# Fitting a nanobody to an Rhs element Vgr protein

A surface that mixes oily side chains, charges and short strands poses a chemical problem: a binder must cover the nonpolar patches without leaving buried polar groups unpaired. The target here was such a surface on an Rhs element Vgr protein from Cytophagales, possibly a single domain of it, and the binder was a 122-residue nanobody. All structures and outcomes below came from computation, and none was measured in an experiment.

Target sequence: MEVGPGSTLILSEQAKKKPALYIGPGAQLVVKKGGTLELQPHTKVTIAGQLIVEEGAHFDRSPLAEVQQLGTDKLRAK

Starting nanobody: QVQLVESGGGSVQAGGSLRLSCAASGSGYIIENMGWYRQAPGKQRELVAAILSSGRTGYADFVKGRFTISRDNAKNTVYLQMNSLKPEDTAVYYCKAEEYPGRGILRLLSYWGQGTQVTVSS

Backbone model:
Amino acid sequence: MEVGPGSTLILSEQAKKKPALYIGPGAQLVVKKGGTLELQPHTKVTIAGQLIVEEGAHFDRSPLAEVQQLGTDKLRAK
Amino acid sequence: QVQLVESGGGSVQAGGSLRLSCAASGSGYIIENMGWYRQAPGKQRELVAAILSSGRTGYADFVKGRFTISRDNAKNTVYLQMNSLKPEDTAVYYCKAEEYPGRGILRLLSYWGQGTQVTVSS
Repeated sequence: MEVGPGSTLILSEQAKKKPALYIGPGAQLVVKKGGTLELQPHTKVTIAGQLIVEEGAHFDRSPLAEVQQLGTDKLRAK
Repeated sequence: QVQLVESGGGSVQAGGSLRLSCAASGSGYIIENMGWYRQAPGKQRELVAAILSSGRTGYADFVKGRFTISRDNAKNTVYLQMNSLKPEDTAVYYCKAEEYPGRGILRLLSYWGQGTQVTVSS
């Protein structure tokens, strides 16, 4: 899935604590140069795959958005 | 890798003030989102306030202008000034940081501090 040049994907809070976006294992979201991913307040995003923000792309997140990486992040300690 | 150390907690009477600090070490990058969560005994951890590297802030509704979050990007340090404290603010306060390391692929890395106790007596 890609957000291309001049495109904006806006994600907002969902009912019942559901994530607005789930990137599953082996999946990816690519925000390309000139594209924008916007997270509004209280938006939940869960990432088990990859979120790729290319150089010149925009990731505009509210400080109150909740972004959770699943999987190997804690394995960075070893 | 990134380690978060909270400080500034303690005991105060209702109406009092405390200033929390959380310093992040071990990062080669500016940490994009830093914030504070709190957890009272028997309750779920809840977001209190957060601040982006740009300086943009957000607060939970219960804050009602009583707390102010700020940060020093050069030190990767976030502060929470807590005024007009109430007994219901009693909780362990946790610092959270979100780091976006690398180029070309954004991998979100999140870190939690050990917590600092805040106790507000009536």

Numbering runs sequentially along each chain, without an antibody scheme. In the starting model, the binder's CDR1 and CDR2 loops gathered around the target's Pro63, while CDR3 paired Glu98 with the target's Arg61 and reached strand residues including Val53 and Val67. Each variant was made from, and compared with, the best design so far, called the working design.

## Variant 1: binder positions 51, 58 and 108

Changing isoleucine 51 to leucine and glycine 58 to arginine in CDR2, with leucine 108 to proline in CDR3, was predicted to be very harmful. No reliable pose emerged. Gly58 had lain near the target's Pro63 and Leu64, where arginine might not fit, and Leu108 had rested on the target's Val67, where proline might distort the binder's backbone. The starting design stayed.

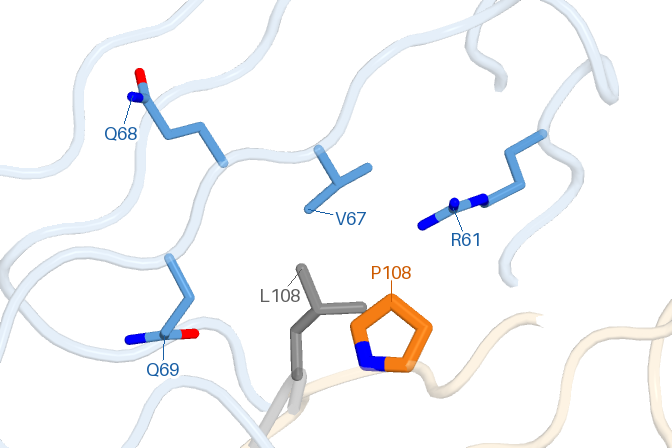
Leucine 108 to proline is shown near the target's Arg61, Val67 and Gln69, with the old side chain gray, the new one orange and target residues blue. Here and below, any dashes link polar atoms that lie close in one sampled model; the description keeps to bonds found in a majority of the models.

## Variant 2: binder positions 56, 57, 58 and 110

Arginine 56 to glutamine, threonine 57 to valine, glycine 58 to leucine and serine 110 to threonine were together predicted to be very harmful. Again the model could not place the binder with confidence. Arg56 had leaned on the target's Pro63, Thr57 had grazed it, and Ser110 had lacked a steady partner. Both rejected variants had enlarged Gly58, suggesting crowding without proving it.

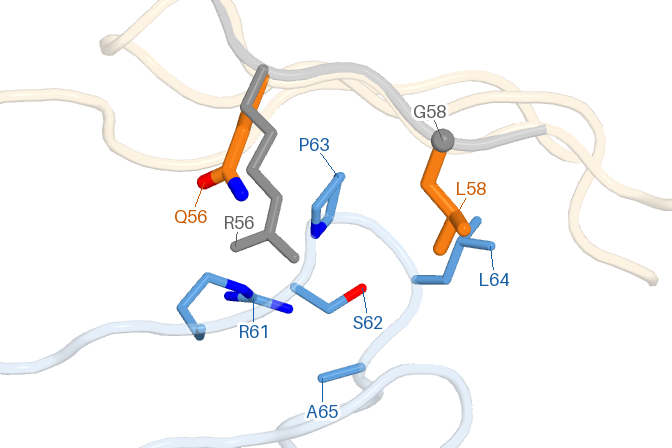
Glycine 58 to leucine and arginine 56 to glutamine are laid onto the earlier pose beside target residues Arg61 to Ala65.

## Variant 3: binder positions 33, 104 and 105

The combination of asparagine 33 to glutamine, glycine 104 to threonine and isoleucine 105 to valine was predicted to be helpful. In CDR1, Gln33 kept asparagine's contact with the target's Arg61 and its hydrogen bond to the Pro63 backbone. In CDR3, Thr104 gained a backbone-to-backbone bond with the target's Val53, while Val105 loosened its hold on the target's Ile52. Both new CDR3 residues branch at the beta carbon, which may have encouraged an extended strand. All three were carried forward.

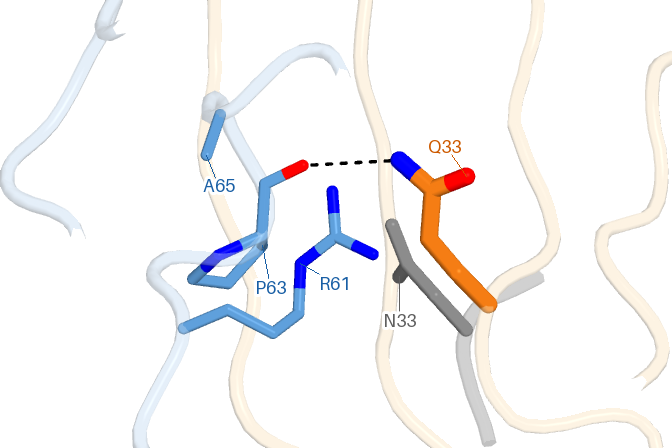
Asparagine 33 to glutamine is shown with the target's Arg61, Pro63 and Ala65.

## Variant 4: binder position 33

On its own, glutamine 33 to leucine was predicted to be helpful. Leucine gave up the hydrogen bond and the Arg61 contact and settled against the target's Pro63, while the binder's Leu106 gained a backbone bond to the target's Gln69. A medium-sized nonpolar side chain probably suited the proline ring better than an amide, which is costly to strip of water. Leu33 joined the working design.

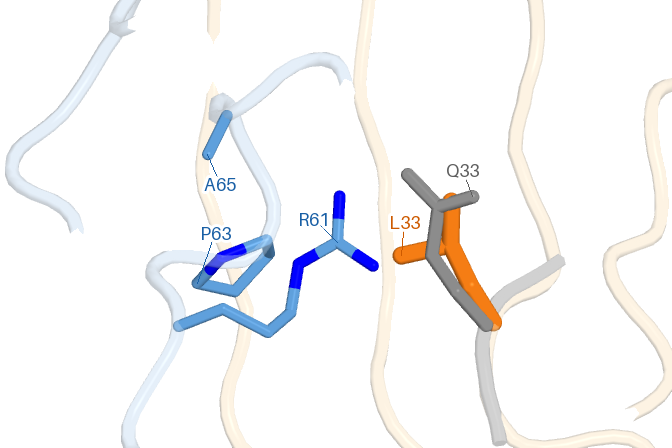
Glutamine 33 to leucine is shown beside the target's Arg61, Pro63 and Ala65.

## Variant 5: binder positions 56, 98 and 107

Together, arginine 56 to histidine, glutamate 98 to arginine and arginine 107 to lysine were predicted to be strongly harmful. His56 lacked the salt bridge that arginine had by then formed with the target's Asp60, and position 107 changed little. Arg98 replaced the salt bridge to the target's Arg61 with like charges close together, a likely source of repulsion. The binder's Glu32 picked up Arg61, but Tyr100 lost its hydrogen bond to it. The variant was dropped.

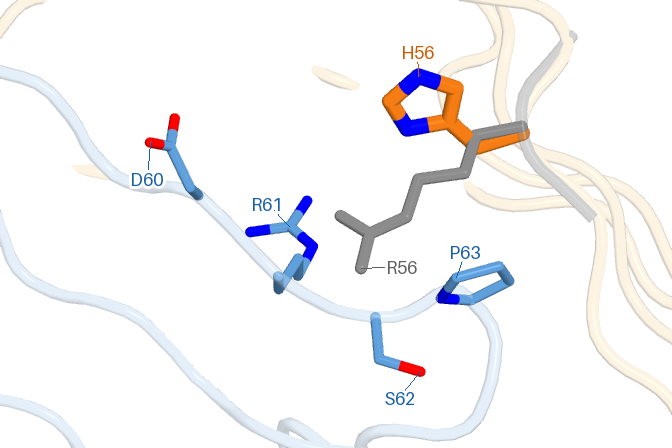
Arginine 56 to histidine is shown near the target's Asp60, Arg61 and Pro63.

## Variant 6: binder positions 100, 107 and 108

Three CDR3 substitutions, tyrosine 100 to phenylalanine, arginine 107 to tyrosine and leucine 108 to asparagine, were predicted to be harmful. Without a hydroxyl, Phe100 could not bond to the target's Arg61. Polar Asn108 lost leucine's packing on the target's Val67 and its backbone bond to Gln69. Tyr107 did lie against that glutamine, apparently too little compensation, and the pose shifted. None was kept.

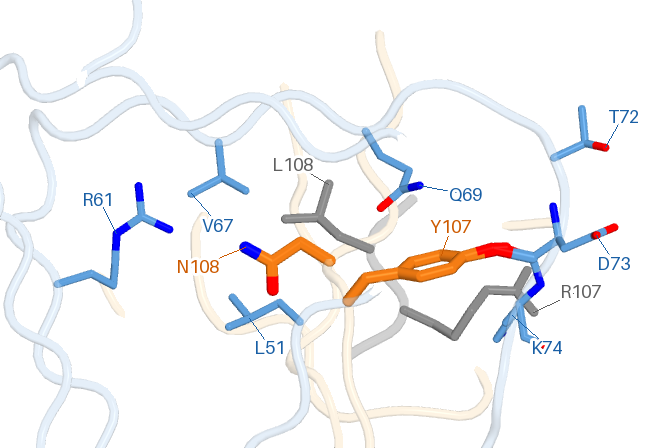
Arginine 107 to tyrosine and leucine 108 to asparagine are shown with target residues including Val67, Gln69 and Thr72.

## Variant 7: binder positions 51, 59 and 109

Isoleucine 51 to methionine, tyrosine 59 to threonine and leucine 109 to glycine were predicted to be harmful as a set. The CDR2 positions remained at the fringe of the interface. Gly109 had no side chain to cover the target's Thr72, and its flexibility may explain why the binder's Val105 and Leu106 lost contacts with the target's Gln50 and Gln69. The working design stood.

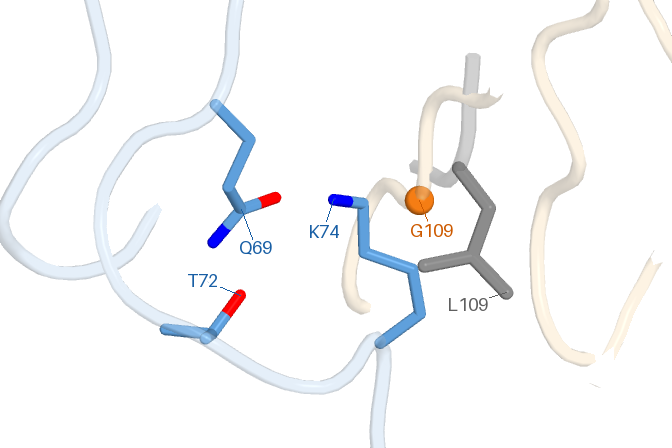
Leucine 109 to glycine is shown near the target's Gln69, Thr72 and Lys74.

## Variant 8: binder positions 33, 50 and 59

With leucine 33 to phenylalanine, alanine 50 to proline and tyrosine 59 to phenylalanine, the result was predicted to be harmful. Pro50 extended alanine's contact from the target's Pro63 to Leu64, and position 59 stayed peripheral. Phe33, however, only brushed Pro63, where leucine had nestled. The rigid ring may have fitted poorly, or proline may have strained the binder's strand. The set was discarded.

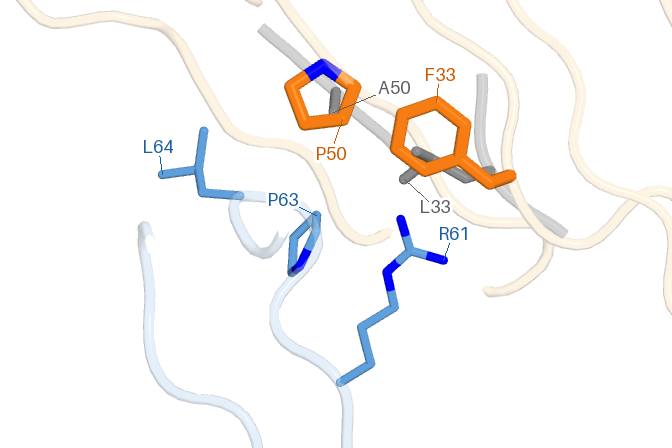
Alanine 50 to proline and leucine 33 to phenylalanine are shown with the target's Arg61, Pro63 and Leu64.

## Variant 9: binder position 108

Moving one methyl branch, leucine 108 to isoleucine, was predicted to be helpful. Ile108 kept the packing on the target's Val67 and the backbone bond to Gln69, and added another to Thr72. The binder's Leu106 also regained contact with the target's Phe59. Beta branching plausibly favored an extended backbone while preserving the nonpolar surface. This became the working design.

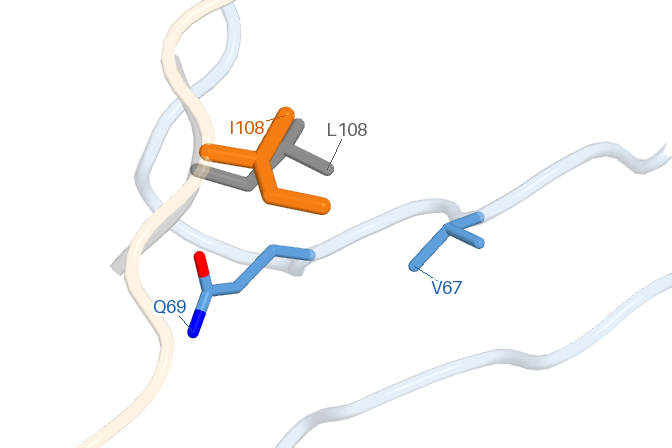
Leucine 108 to isoleucine is shown beside the target's Val67 and Gln69.

## Variant 10: binder position 106

Leucine 106 to tyrosine was predicted to be harmful. Tyrosine kept leucine's contacts with the target's Leu51 and Phe59 and reached its Ile47, but the backbone bond to Gln69 vanished, as did the bond from the binder's Tyr100 to the target's Arg61. The larger ring seemed to gain contact at its neighbors' expense, so leucine stayed.

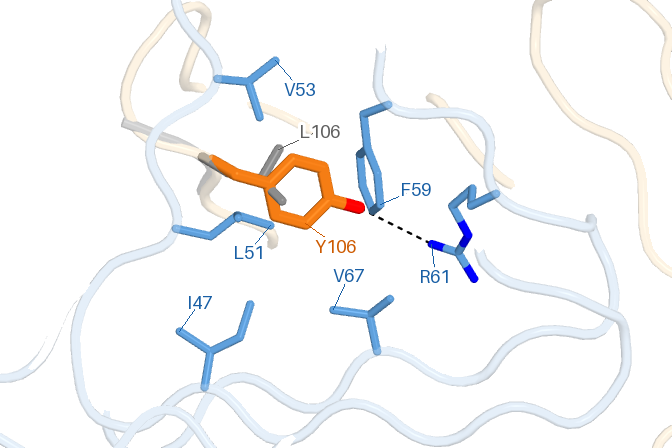
Leucine 106 to tyrosine is shown among target residues including Ile47, Leu51, Val53 and Phe59.

## Variant 11: binder position 109

Shortening leucine 109 to valine was predicted to be harmless, with no clear gain. Its contact moved from the target's Thr72 to Lys74, whose backbone also paired with that of the binder's Ser110. One arrangement apparently served as well as the other, and the working design kept leucine.

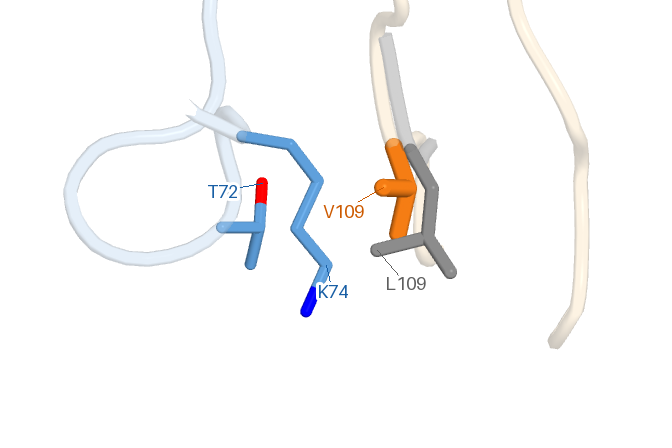
Leucine 109 to valine is shown with the target's Thr72 and Lys74.

## Variant 12: binder positions 59, 104 and 106

Tyrosine 59 to serine, threonine 104 to valine and leucine 106 to methionine were jointly predicted to be harmless. Ser59 remained marginal, and Val104 preserved the backbone pairing with the target's Val53 while touching Glu54. Flexible Met106 covered the target's Leu51, Val53 and Phe59 but lost the bond to Gln69. These trades appeared to cancel, and nothing was adopted.

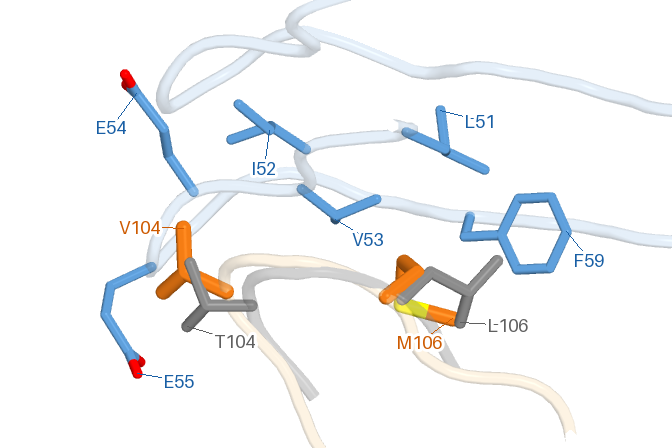
Leucine 106 to methionine and threonine 104 to valine are shown with target residues Leu51 to Glu55 and Phe59.

## Variant 13: binder positions 59, 104, 108 and 109

Combining tyrosine 59 to alanine, threonine 104 to proline, isoleucine 108 to threonine and leucine 109 to phenylalanine was predicted to be very harmful. Positions 59, 104 and 109 largely kept their contacts. Thr108 retained its backbone bonds but no longer covered the target's Val67, hinting that branching needed nonpolar bulk as well. Proline might also have strained the loop. The variant was set aside.

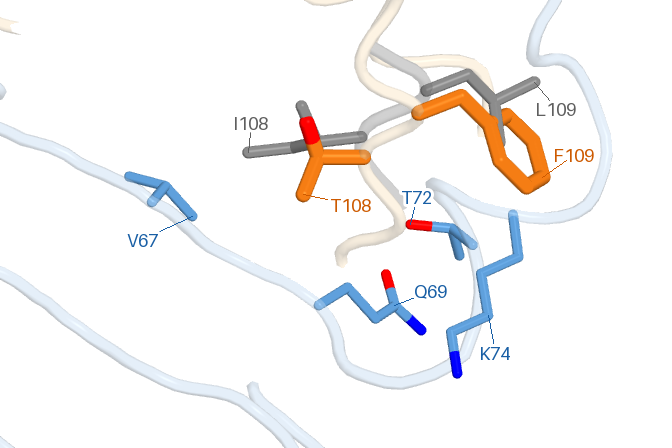
Isoleucine 108 to threonine and leucine 109 to phenylalanine are shown near the target's Val67, Gln69, Thr72 and Lys74.

## Variant 14: binder position 58

By itself, glycine 58 to tryptophan was predicted to be strongly harmful. The ring pressed on the target's Arg61, Ser62 and Pro63, and the pose moved. The binder's Leu52 and Arg56 came off Pro63, and Tyr100 lost its bond to Arg61. As with arginine and leucine here, the likely trouble was lack of room. Glycine was retained.

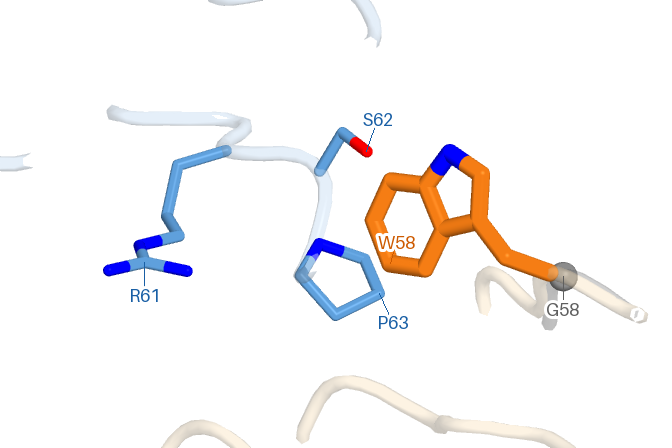
Glycine 58 to tryptophan is shown with the target's Arg61, Ser62 and Pro63, the old binder laid onto the new pose.

## Variant 15: binder positions 107, 108 and 111

Arginine 107 to leucine, isoleucine 108 to leucine and tyrosine 111 to leucine were predicted to be very harmful together. Leu107 stayed marginal, Leu108 lost the bond to the target's Thr72, and Leu111 gained contact with its Arg76. The pose shifted, and the binder's Thr104 and Leu106 lost their backbone pairing with the target's Val53 and Leu51, probably the larger cost. All three were rejected.

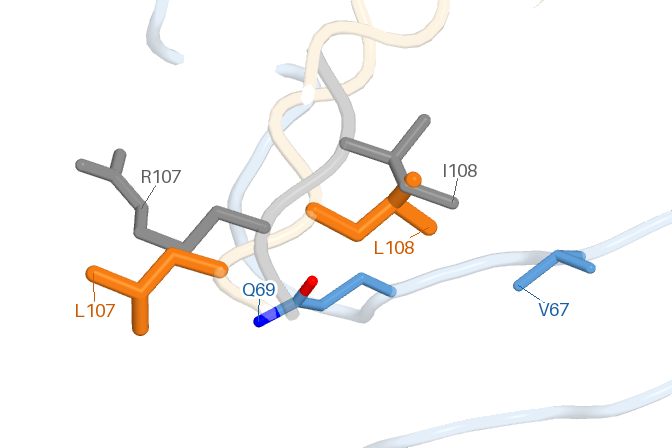
Isoleucine 108 to leucine and arginine 107 to leucine are shown beside the target's Val67 and Gln69.

## Variant 16: binder positions 28, 56, 59 and 107

Glycine 28 to lysine, arginine 56 to threonine, tyrosine 59 to leucine and arginine 107 to threonine were collectively predicted to be helpful. Their own contacts explained little: Lys28 had no steady partner, Thr56 still met the target's Pro63, and the other two remained peripheral. Elsewhere, the binder's Leu33 and Leu52 closed on the target's Arg61, and framework Tyr37 bonded to the target's Glu66. All four entered the working design.

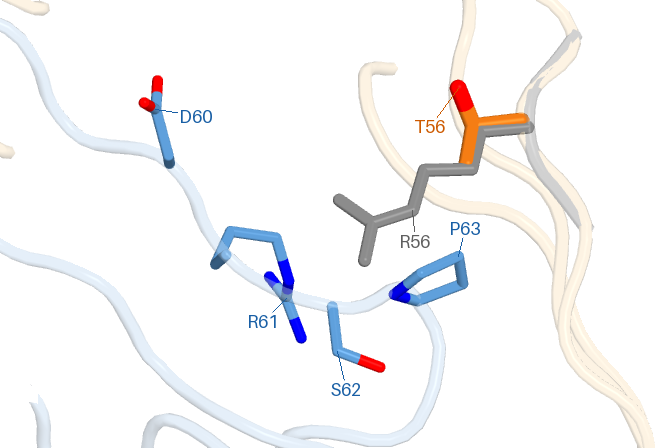
Arginine 56 to threonine is shown near target residues Asp60 to Pro63.

## Variant 17: binder positions 33, 59, 98 and 111

Taken together, leucine 33 to tyrosine, leucine 59 to arginine, glutamate 98 to tyrosine and tyrosine 111 to methionine were predicted to be very harmful. Tyr33 lost contact with the target's Pro63, Met111 left its Arg76, and Arg59 stayed marginal. Tyr98 traded the salt bridge with the target's Arg61 for a hydrogen bond to the Val67 backbone, probably a poor exchange. The working design was unchanged.

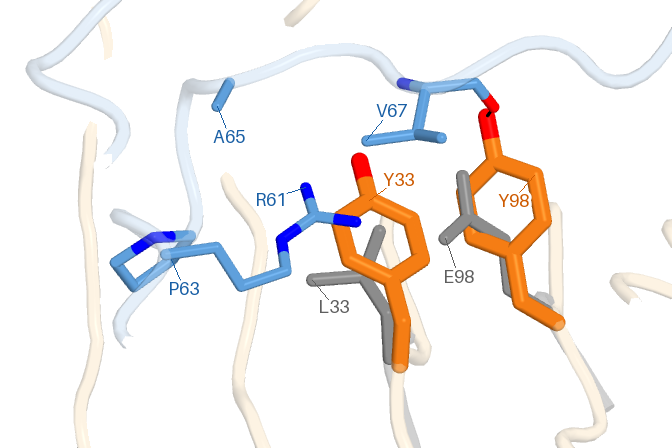
Leucine 33 to tyrosine and glutamate 98 to tyrosine are shown with the target's Arg61, Pro63 and Val67.

## Variant 18: binder positions 52, 59 and 104

Leucine 52 to aspartate, leucine 59 to tyrosine and threonine 104 to glycine were predicted to be strongly harmful. Positions 59 and 104 kept their contacts. Asp52 lost leucine's packing on the target's Arg61 and Pro63 and formed no salt bridge in return, suggesting that this spot needed nonpolar cover more than charge. The set was not kept.

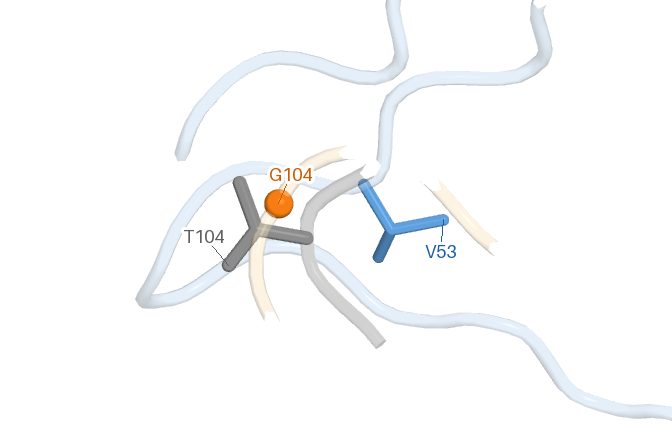
Threonine 104 to glycine is shown beside the target's Val53.

## Variant 19: binder position 104

Alone, threonine 104 to glycine was predicted to be harmful. The backbone bond to the target's Val53 survived, but the binder's Leu109 and Tyr111 slipped off the target's Arg76. Glycine's flexibility may have loosened CDR3 as a whole, and threonine stayed. The penalty was smaller than in variant 18, implying that the other substitutions there had added to it.

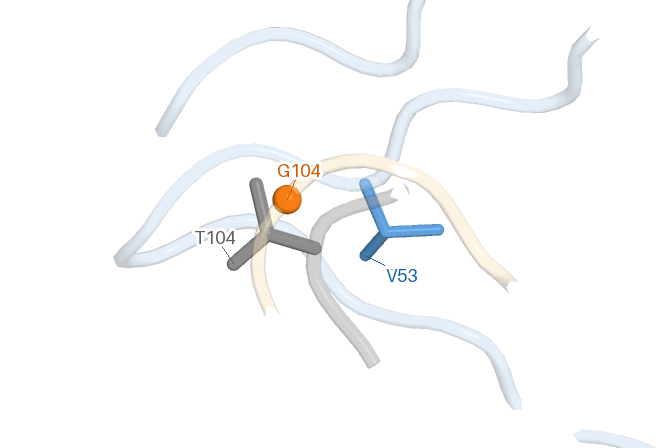
Threonine 104 to glycine is shown as a single substitution next to the target's Val53.

## What this target wants from a binder

The best design was variant 16, predicted to be far better than the start and modelled with a confident interface. It differed by Lys28, Leu33, Thr56, Leu59, Thr104, Val105, Thr107 and Ile108.

Final nanobody: QVQLVESGGGSVQAGGSLRLSCAASGSKYIIELMGWYRQAPGKQRELVAAILSSGTTGLADFVKGRFTISRDNAKNTVYLQMNSLKPEDTAVYYCKAEEYPGRTVLTILSYWGQGTQVTVSS

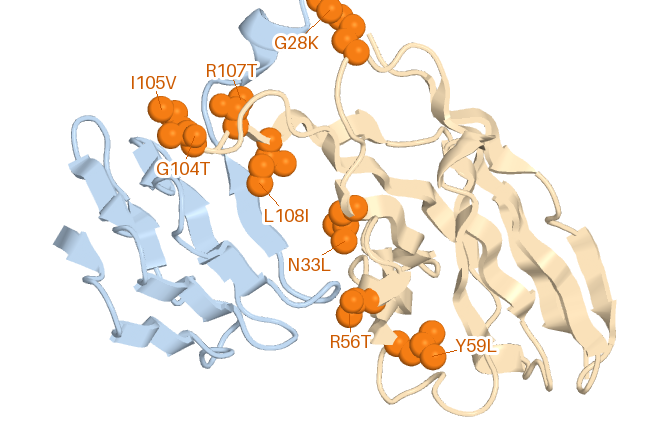
The final complex is shown with the target pale blue, the binder pale orange and side chains that differ from the start as orange spheres.

Around the target's Arg61 and Pro63, the predictions favored nonpolar cover from the binder's Leu33, Ala50 and Leu52, with Gly58 leaving room. The arginine's charged end was met by the binder's Glu98 and Tyr100, and variants that replaced either fared worse, though always with other substitutions present.

Along CDR3, the predictions favored an extended backbone paired with the target's Leu51, Val53 and Gln69. That meant a beta-branched residue at binder position 104, leucine or perhaps methionine at 106, isoleucine at 108 against the target's Val67, and leucine or valine at 109.

The clearest things to avoid were bulk at binder position 58, tyrosine at 106 and glycine at 104. Evidence from combined substitutions also weighed against aromatic rings at 33, aspartate at 52, positive charge at 98, polar side chains at 108 and glycine at 109.